User: Which surface of 5-formyltetrahydrofolate cyclo-ligase from Oligoflexus does this nanobody cover?

Target: MHKATLRKQLLQKRLAMPESEWCDKSQKLVQQLLTWMKGQTFDHYILYRSFRREPSLEQLAALLPVQATYYPRIQGQSMDFYSSSGAFVTNRFGLEEPEPHPAHQLLTFSPKTLLIIPALAYDHRCFRLGYGGGFFDRFLAHHKVTTLGVCFEAFLVNELPTEPHDHPVQSVSTDSRFLTAPP

Starting nanobody: QVQLQESGGGLVQAGGSLRLSCAASERISYFVAMGWFRQGPGKEREFAAAIAPFVSKTYYADSVKGRFTISRDNDKNTVYLQMNSLKPDDTAVYYCAALRRHVNIGNLDYSRAAYWGQGTQVTVSS

This is the structural model for those sequences.
Amino acid sequence: MHKATLRKQLLQKRLAMPESEWCDKSQKLVQQLLTWMKGQTFDHYILYRSFRREPSLEQLAALLPVQATYYPRIQGQSMDFYSSSGAFVTNRFGLEEPEPHPAHQLLTFSPKTLLIIPALAYDHRCFRLGYGGGFFDRFLAHHKVTTLGVCFEAFLVNELPTEPHDHPVQSVSTDSRFLTAPP
Amino acid sequence: QVQLQESGGGLVQAGGSLRLSCAASERISYFVAMGWFRQGPGKEREFAAAIAPFVSKTYYADSVKGRFTISRDNDKNTVYLQMNSLKPDDTAVYYCAALRRHVNIGNLDYSRAAYWGQGTQVTVSS
Repeated sequence: MHKATLRKQLLQKRLAMPESEWCDKSQKLVQQLLTWMKGQTFDHYILYRSFRREPSLEQLAALLPVQATYYPRIQGQSMDFYSSSGAFVTNRFGLEEPEPHPAHQLLTFSPKTLLIIPALAYDHRCFRLGYGGGFFDRFLAHHKVTTLGVCFEAFLVNELPTEPHDHPVQSVSTDSRFLTAPP
Repeated sequence: QVQLQESGGGLVQAGGSLRLSCAASERISYFVAMGWFRQGPGKEREFAAAIAPFVSKTYYADSVKGRFTISRDNDKNTVYLQMNSLKPDDTAVYYCAALRRHVNIGNLDYSRAAYWGQGTQVTVSS
């Protein structure tokens, strides 16, 4: 099955999710993340603002230090990251992005940086089906960070079509369980 | 659209008690936080108390600690403010607020993040 057809099918399925189910499963997913994060420390947290029924991380964000929490902003073919302490604006696609103030930009990346990555689907190898822009794959090609994929359990599939340059994440959390990529 | 309905305000003698209620049009567990702000005569609106329903954590302004207690009833989608040992300085319009999106409590952006009730008057006579 072509990736474009699969994206369309999965997005339709996710958008059909009732709001109460979306809220309840998002809360369960945040609880999984809090359990996984117990006993770990990170210097920086990169989250996302929910778009088209992605799991909501708003309750997680409320528990993290504002000055250590960052959000992506698309810049041409790349992503920059800005602190949650600044203002947000809505782009032409309806996605909330932080204002690009240089004083709020995250410039250094390490394994003490946690990057939480939403996708339409993950598979058991921790590969993702994204929206087709390739932004996370390009970022991960040049930076070593701790990666955690998130999706609802219904969007964890057995195996996704992959290409040679696709980059798996290190772990995936759903609203029901936690997976680590095979060695 | 979230709607918040306050009730329980009124006139009370100093040293008395009142209980404010804020009923929400949706499940309160979906909010990052719910709470109360107040605006006294000639004063700016100030934070009084809040609850983060997801983790059951409560927050109080120093001026009300030990006298006010915030609580919730998830089944009724309602947050309560029990106000004891009331003083004339507690006279204010009390506003319920609810946050769906994360903001730092110290950096709360009322225009972007909060849903607001219309307010209920509390008057404490000496």

Reply: Mostly two helical stretches of the target, Glu19 to Leu34 and Glu58 to Val66, with Arg49 on a loop and Glu96 on a strand. Numbering is sequential along each chain, not by an antibody scheme. All structures here are computed, and every verdict on binding is a prediction from a modelled interface rather than a measurement.

User: Each round is compared with the reference, the best design so far. Is V55M bad news for binding?

Reply: Neither good nor bad, by prediction. Val55 in the binder's CDR2 rests against target Leu63, and methionine does the same, so the extra length seems to add nothing. Valine stays.

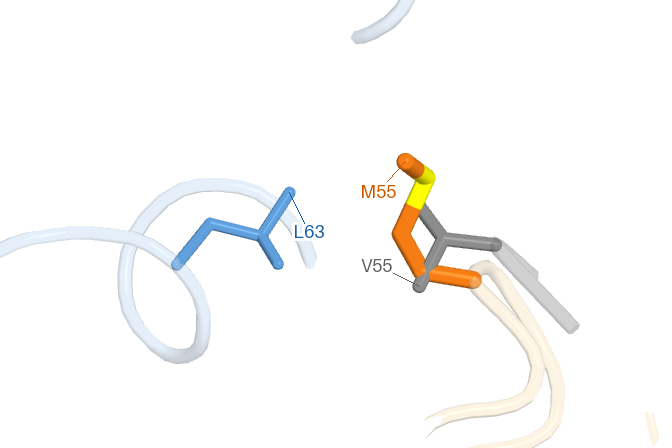
V55M beside target Leu63, with the old side chain gray, the new one orange and the target blue. Here and below, any dashes link polar atoms that lie close in one sampled model; the text follows the consensus of the predictions, so the two can differ.

User: Is the Y30I, N104K, R112F version a better binder than the reference?

Reply: No, it is predicted to be far poorer, and is dropped. Binder Tyr30 in CDR1 lies against target Ser20 and Cys23, while CDR3's Asn104 and Arg112 only graze the target. The variant cannot be placed reliably, so its contacts are unknown and no single mutation takes the blame.

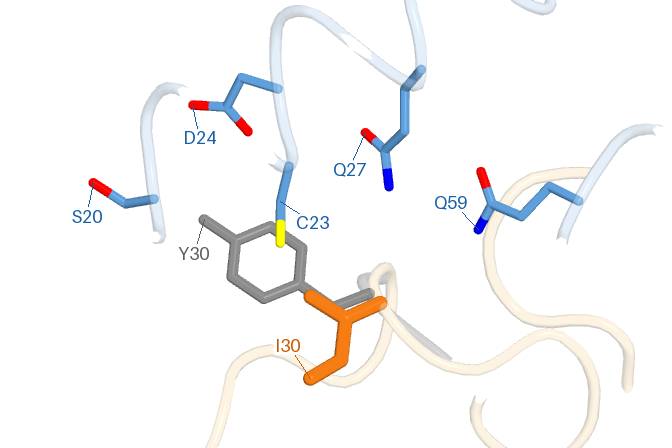
Y30I laid onto the reference pose, near target Ser20, Cys23 and Asp24.

User: Is binding diminished in the S29H, R101Q variant?

Reply: Yes, predicted binding is greatly diminished, so the reference stands. Binder Ser29 makes backbone hydrogen bonds to target Gln27 and Gln59. Binder Arg101 forms a salt bridge with target Glu96, though it also sits near the target's positive Arg49. The variant has no dependable pose, but neutral glutamine cannot form that bridge, which may contribute.

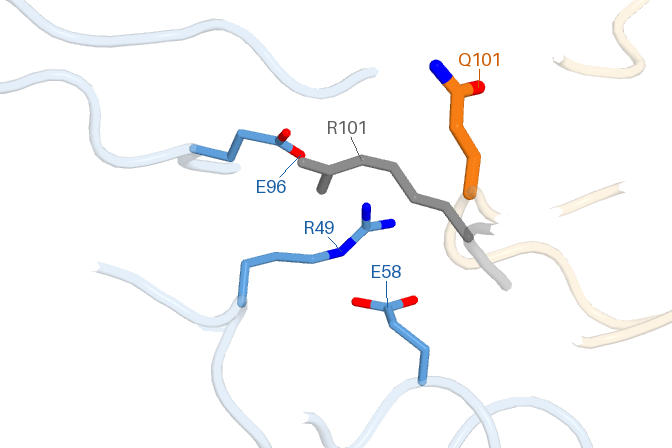
R101Q laid onto the reference pose, with target Arg49, Glu58 and Glu96.

User: Does S29M with R101K make a better or a worse binder?

Reply: A much worse one in the model, and neither mutation is kept. No convincing pose emerges. Lysine retains the charge and methionine could in principle keep the backbone bonds, so the old contacts offer no clear explanation.

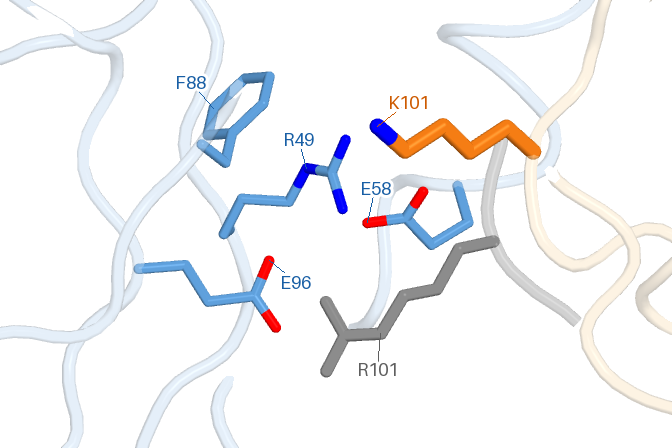
R101K laid onto the reference pose, with target Arg49, Glu58, Phe88 and Glu96.

User: Is the Y30K, V32M variant better, worse or the same?

Reply: Far worse, as computed, and it is discarded. In the reference, CDR1's Tyr30 covers target Ser20 and Cys23, and its Val32 leans on target Glu58. The variant's placement is uncertain. Losing the ring or lengthening the compact valine could each spoil the fit.

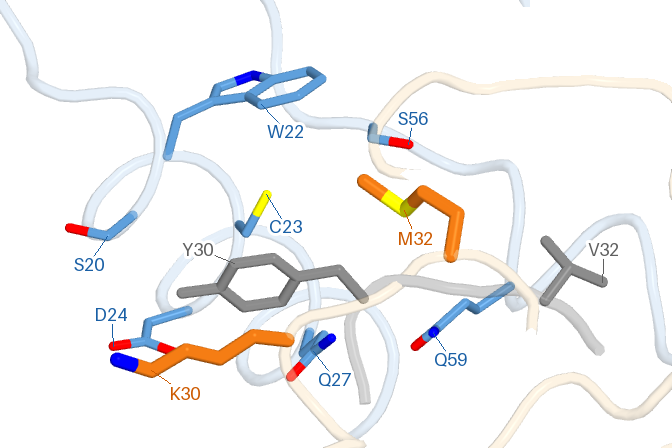
Y30K and V32M, with target residues including Ser20, Cys23, Asp24 and Gln59.

User: Characterise the effect of S29H with R101K.

Reply: Neutral: predicted binding is about unaltered, and the reference stays. Binder His29 keeps the backbone bonds, while binder Lys101 keeps the bridge to target Glu96 and also touches target Glu58.

Round three differs only in having glutamine at 101, which suggests the positive charge matters. Round four differs only in having methionine at 29, which implicates that residue, at least alongside lysine.

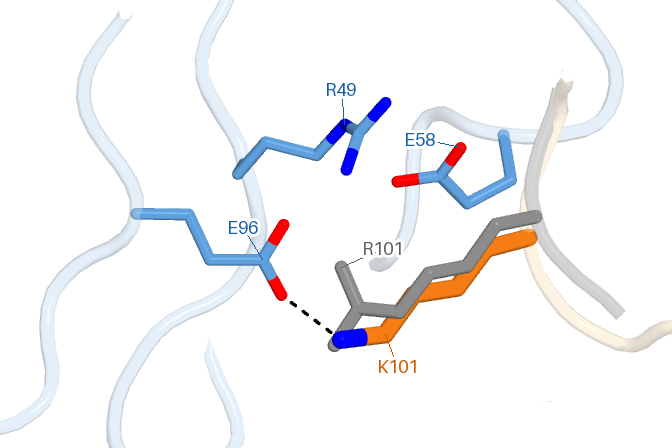
R101K with target Arg49, Glu58 and Glu96.

User: Is H102A bad news for binding?

Reply: No, the prediction is good news, and this becomes the reference. Like histidine, alanine at this CDR3 position makes a backbone hydrogen bond to target Glu58 and nestles against target Ala61 and Ala62. The unchanged contacts leave the gain unexplained, though a methyl group may fit more easily so close to the helix.

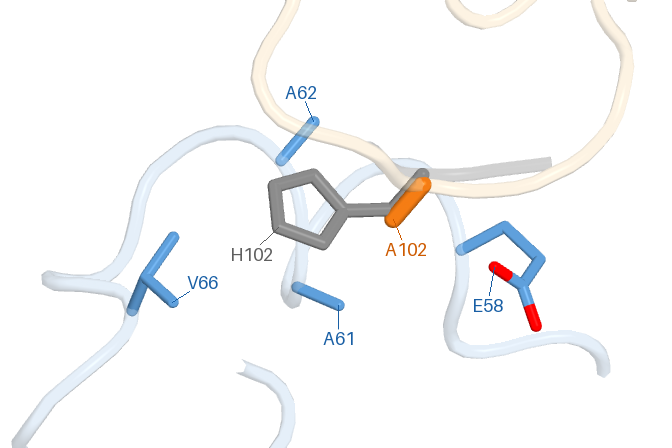
H102A with target Glu58, Ala61, Ala62 and Val66.

User: Is the F54L, R100K version a better binder than that reference?

Reply: Yes, it is the better binder by prediction, and both mutations carry forward. In CDR2, Leu54 meets target Gln27, Val30, Gln31 and Gln59, as phenylalanine does. In CDR3, Lys100 gives up arginine's salt bridge to target Glu19, only brushing it and target Glu58. Leucine may suit the helical surface better, but the contacts do not account for the gain or separate the two mutations.

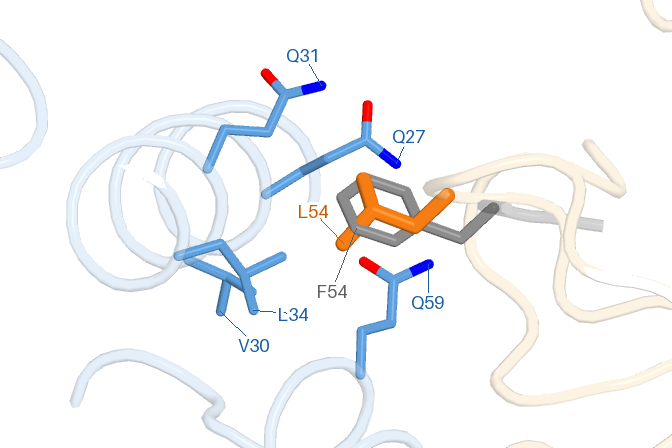
F54L with target Gln27, Val30, Gln31, Leu34 and Gln59.

User: Is binding diminished in the A52L variant?

Reply: No, modelled binding is enhanced, and the mutation joins the reference. CDR2's Ala52 hardly reaches target Leu63, whereas leucine settles against both target Ala62 and Leu63. The larger side chain probably buries more of this hydrophobic patch.

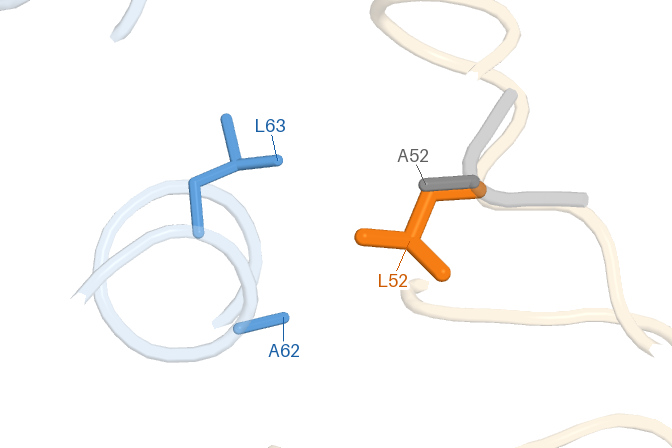
A52L with target Ala62 and Leu63.

User: Does P53T with L99T make a better or a worse binder?

Reply: A better one, as computed, so both are kept. CDR2's Pro53 has no lasting target contact, but threonine, which brings a hydroxyl and a backbone NH, hydrogen-bonds to target Gln59. Position 99 in CDR3 makes no stable contact either way.

Elsewhere, binder Tyr30 gains contact with target Ser20 but loses its packing and hydrogen bond with target Asp24, and binder Ser29 loses its bond to target Gln27. The new bond may outweigh these losses, although neither mutation is tested alone.

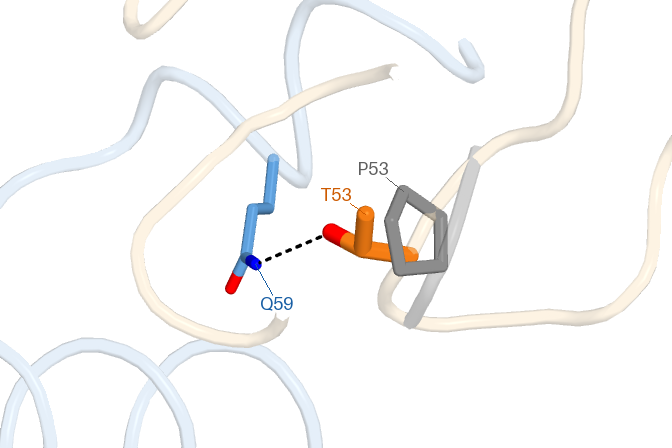
P53T with target Gln59.

User: Is V32Y better, worse or the same?

Reply: Far worse in the prediction, so valine stays. Binder Val32 sits against target Glu58, and with tyrosine the nanobody finds no trustworthy pose. The ring is probably too bulky for that space.

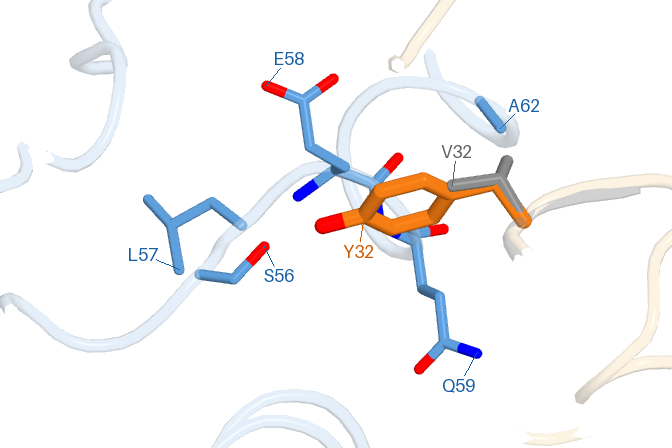
V32Y laid onto the reference pose, near target Ser56, Leu57, Glu58, Gln59 and Ala62.

User: Characterise the effect of Y30W with L52K.

Reply: Unfavourable: predicted binding suffers badly, and the pair is dropped. Binder Trp30 still covers target Ser20 and Cys23, adding packing and a hydrogen bond with target Asp24. Binder Lys52 trades leucine's contact with target Leu63 for a hydrogen bond to the backbone of target Ala62, and binder Thr53 loses its bond to target Gln59. A charge on the hydrophobic patch is a plausible cause, but tryptophan may share the blame.

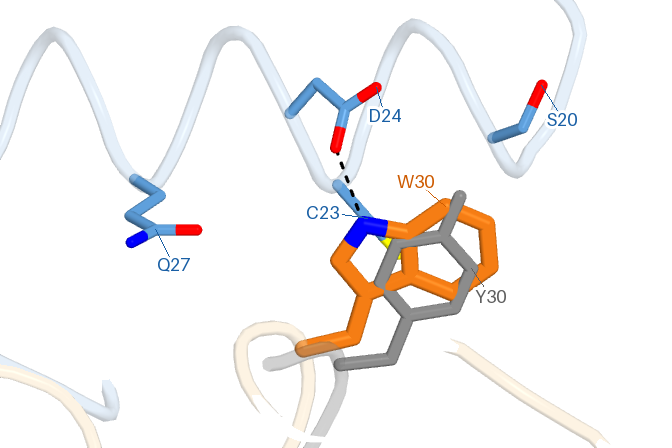
Y30W with target Ser20, Cys23, Asp24 and Gln27.

User: Are F31L, A33T and M34V together bad news for binding?

Reply: No, they are good news in the model, and all three CDR1 mutations enter the reference. Binder Leu31 keeps the backbone bond to target Gln59, while positions 33 and 34 have no persistent target contact before or after. Nearby, binder Tyr30 regains its packing and hydrogen bond with target Asp24, and binder Val32 now touches target Gln59. The trio may act indirectly, by adjusting the loop's shape.

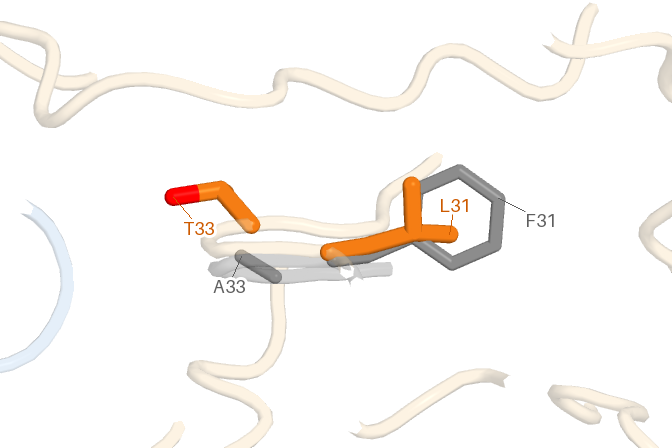
F31L and A33T, with no target residue close enough to be drawn.

User: Is the L52V, R101L version a better binder than the reference?

Reply: No, it is expected to be poorer, and is set aside. Binder Val52 still reaches target Ala62 and Leu63. Binder Leu101 stays against target Glu58 and removes the like-charge pairing with target Arg49, but forfeits the bridge to target Glu96. That loss fits the earlier glutamine result, though the shorter valine may cost something too.

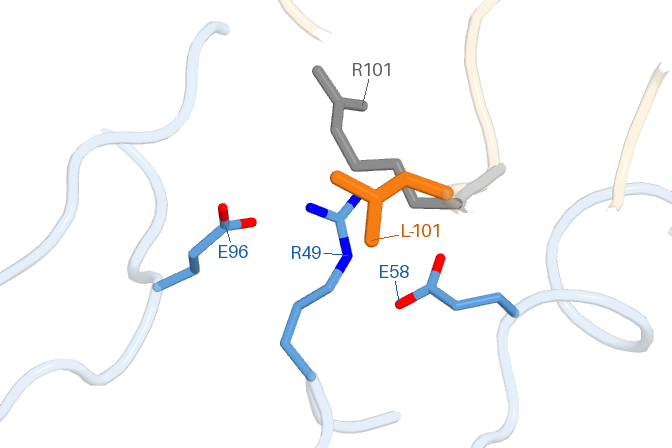
R101L with target Arg49, Glu58 and Glu96.

User: Is binding diminished in the L31F, A102S, A113F variant?

Reply: Yes, computed binding is diminished, and the reference holds. Binder Phe31 keeps the backbone bond to target Gln59, and CDR3's position 113 makes no regular contact with either side chain. Binder Ser102 retains alanine's contacts and adds a hydrogen bond to target Glu58. These contacts do not explain the decline, and an extra bond evidently guarantees no gain.

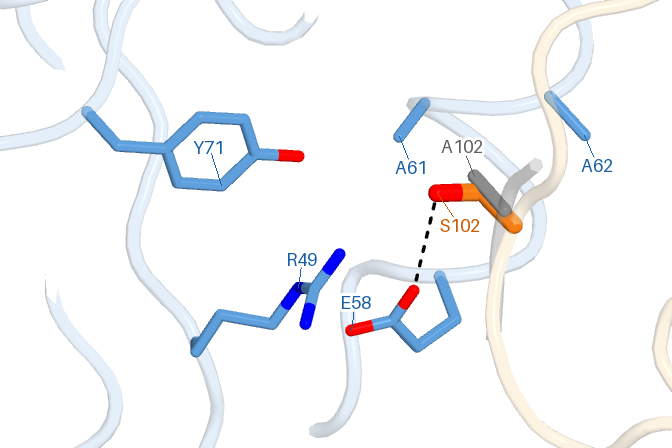
A102S with target Arg49, Glu58, Ala61, Ala62 and Tyr71.

User: Which design is best overall?

Reply: The one from round thirteen, which is predicted to bind far better than the start and has a confidently modelled interface. It carries F31L, A33T, M34V, A52L, P53T, F54L, L99T, R100K and H102A.

Final nanobody: QVQLQESGGGLVQAGGSLRLSCAASERISYLVTVGWFRQGPGKEREFAAAILTLVSKTYYADSVKGRFTISRDNDKNTVYLQMNSLKPDDTAVYYCAATKRAVNIGNLDYSRAAYWGQGTQVTVSS

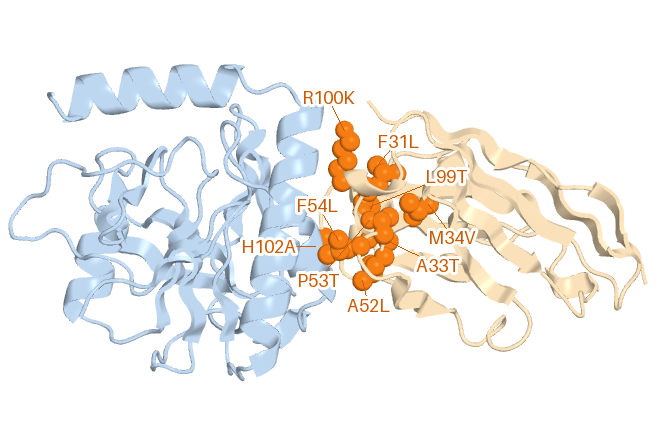
The whole final complex, with the target pale blue, the binder pale orange and side chains that differ from the start as orange spheres.

User: What does this target want from a binder?

Reply: The predictions favour a close fit around the target helix bearing Glu58 to Leu63. Target Gln59 takes hydrogen bonds from binder Ser29, Leu31 and Thr53. The clearest preferences in the binder are leucine at 52 for the hydrophobic patch, small alanine at 102, and compact valine over tyrosine at 32. Binder Leu54 and Val55 add packing, and binder Tyr30 covers the other helix, though support for positions 30, 53 and 54 comes only from combined mutations.

Positive binder residues meet the target's acids: Arg27 pairs with Asp24, Arg101 with Glu96 and, in the final model, Lys100 with Glu19. Lysine also appears workable at 101.

The predictions argue against a bulky ring at binder position 32 and an uncharged residue at 101. More tentatively, they disfavour methionine at 29, lysine at 52 and replacing Tyr30.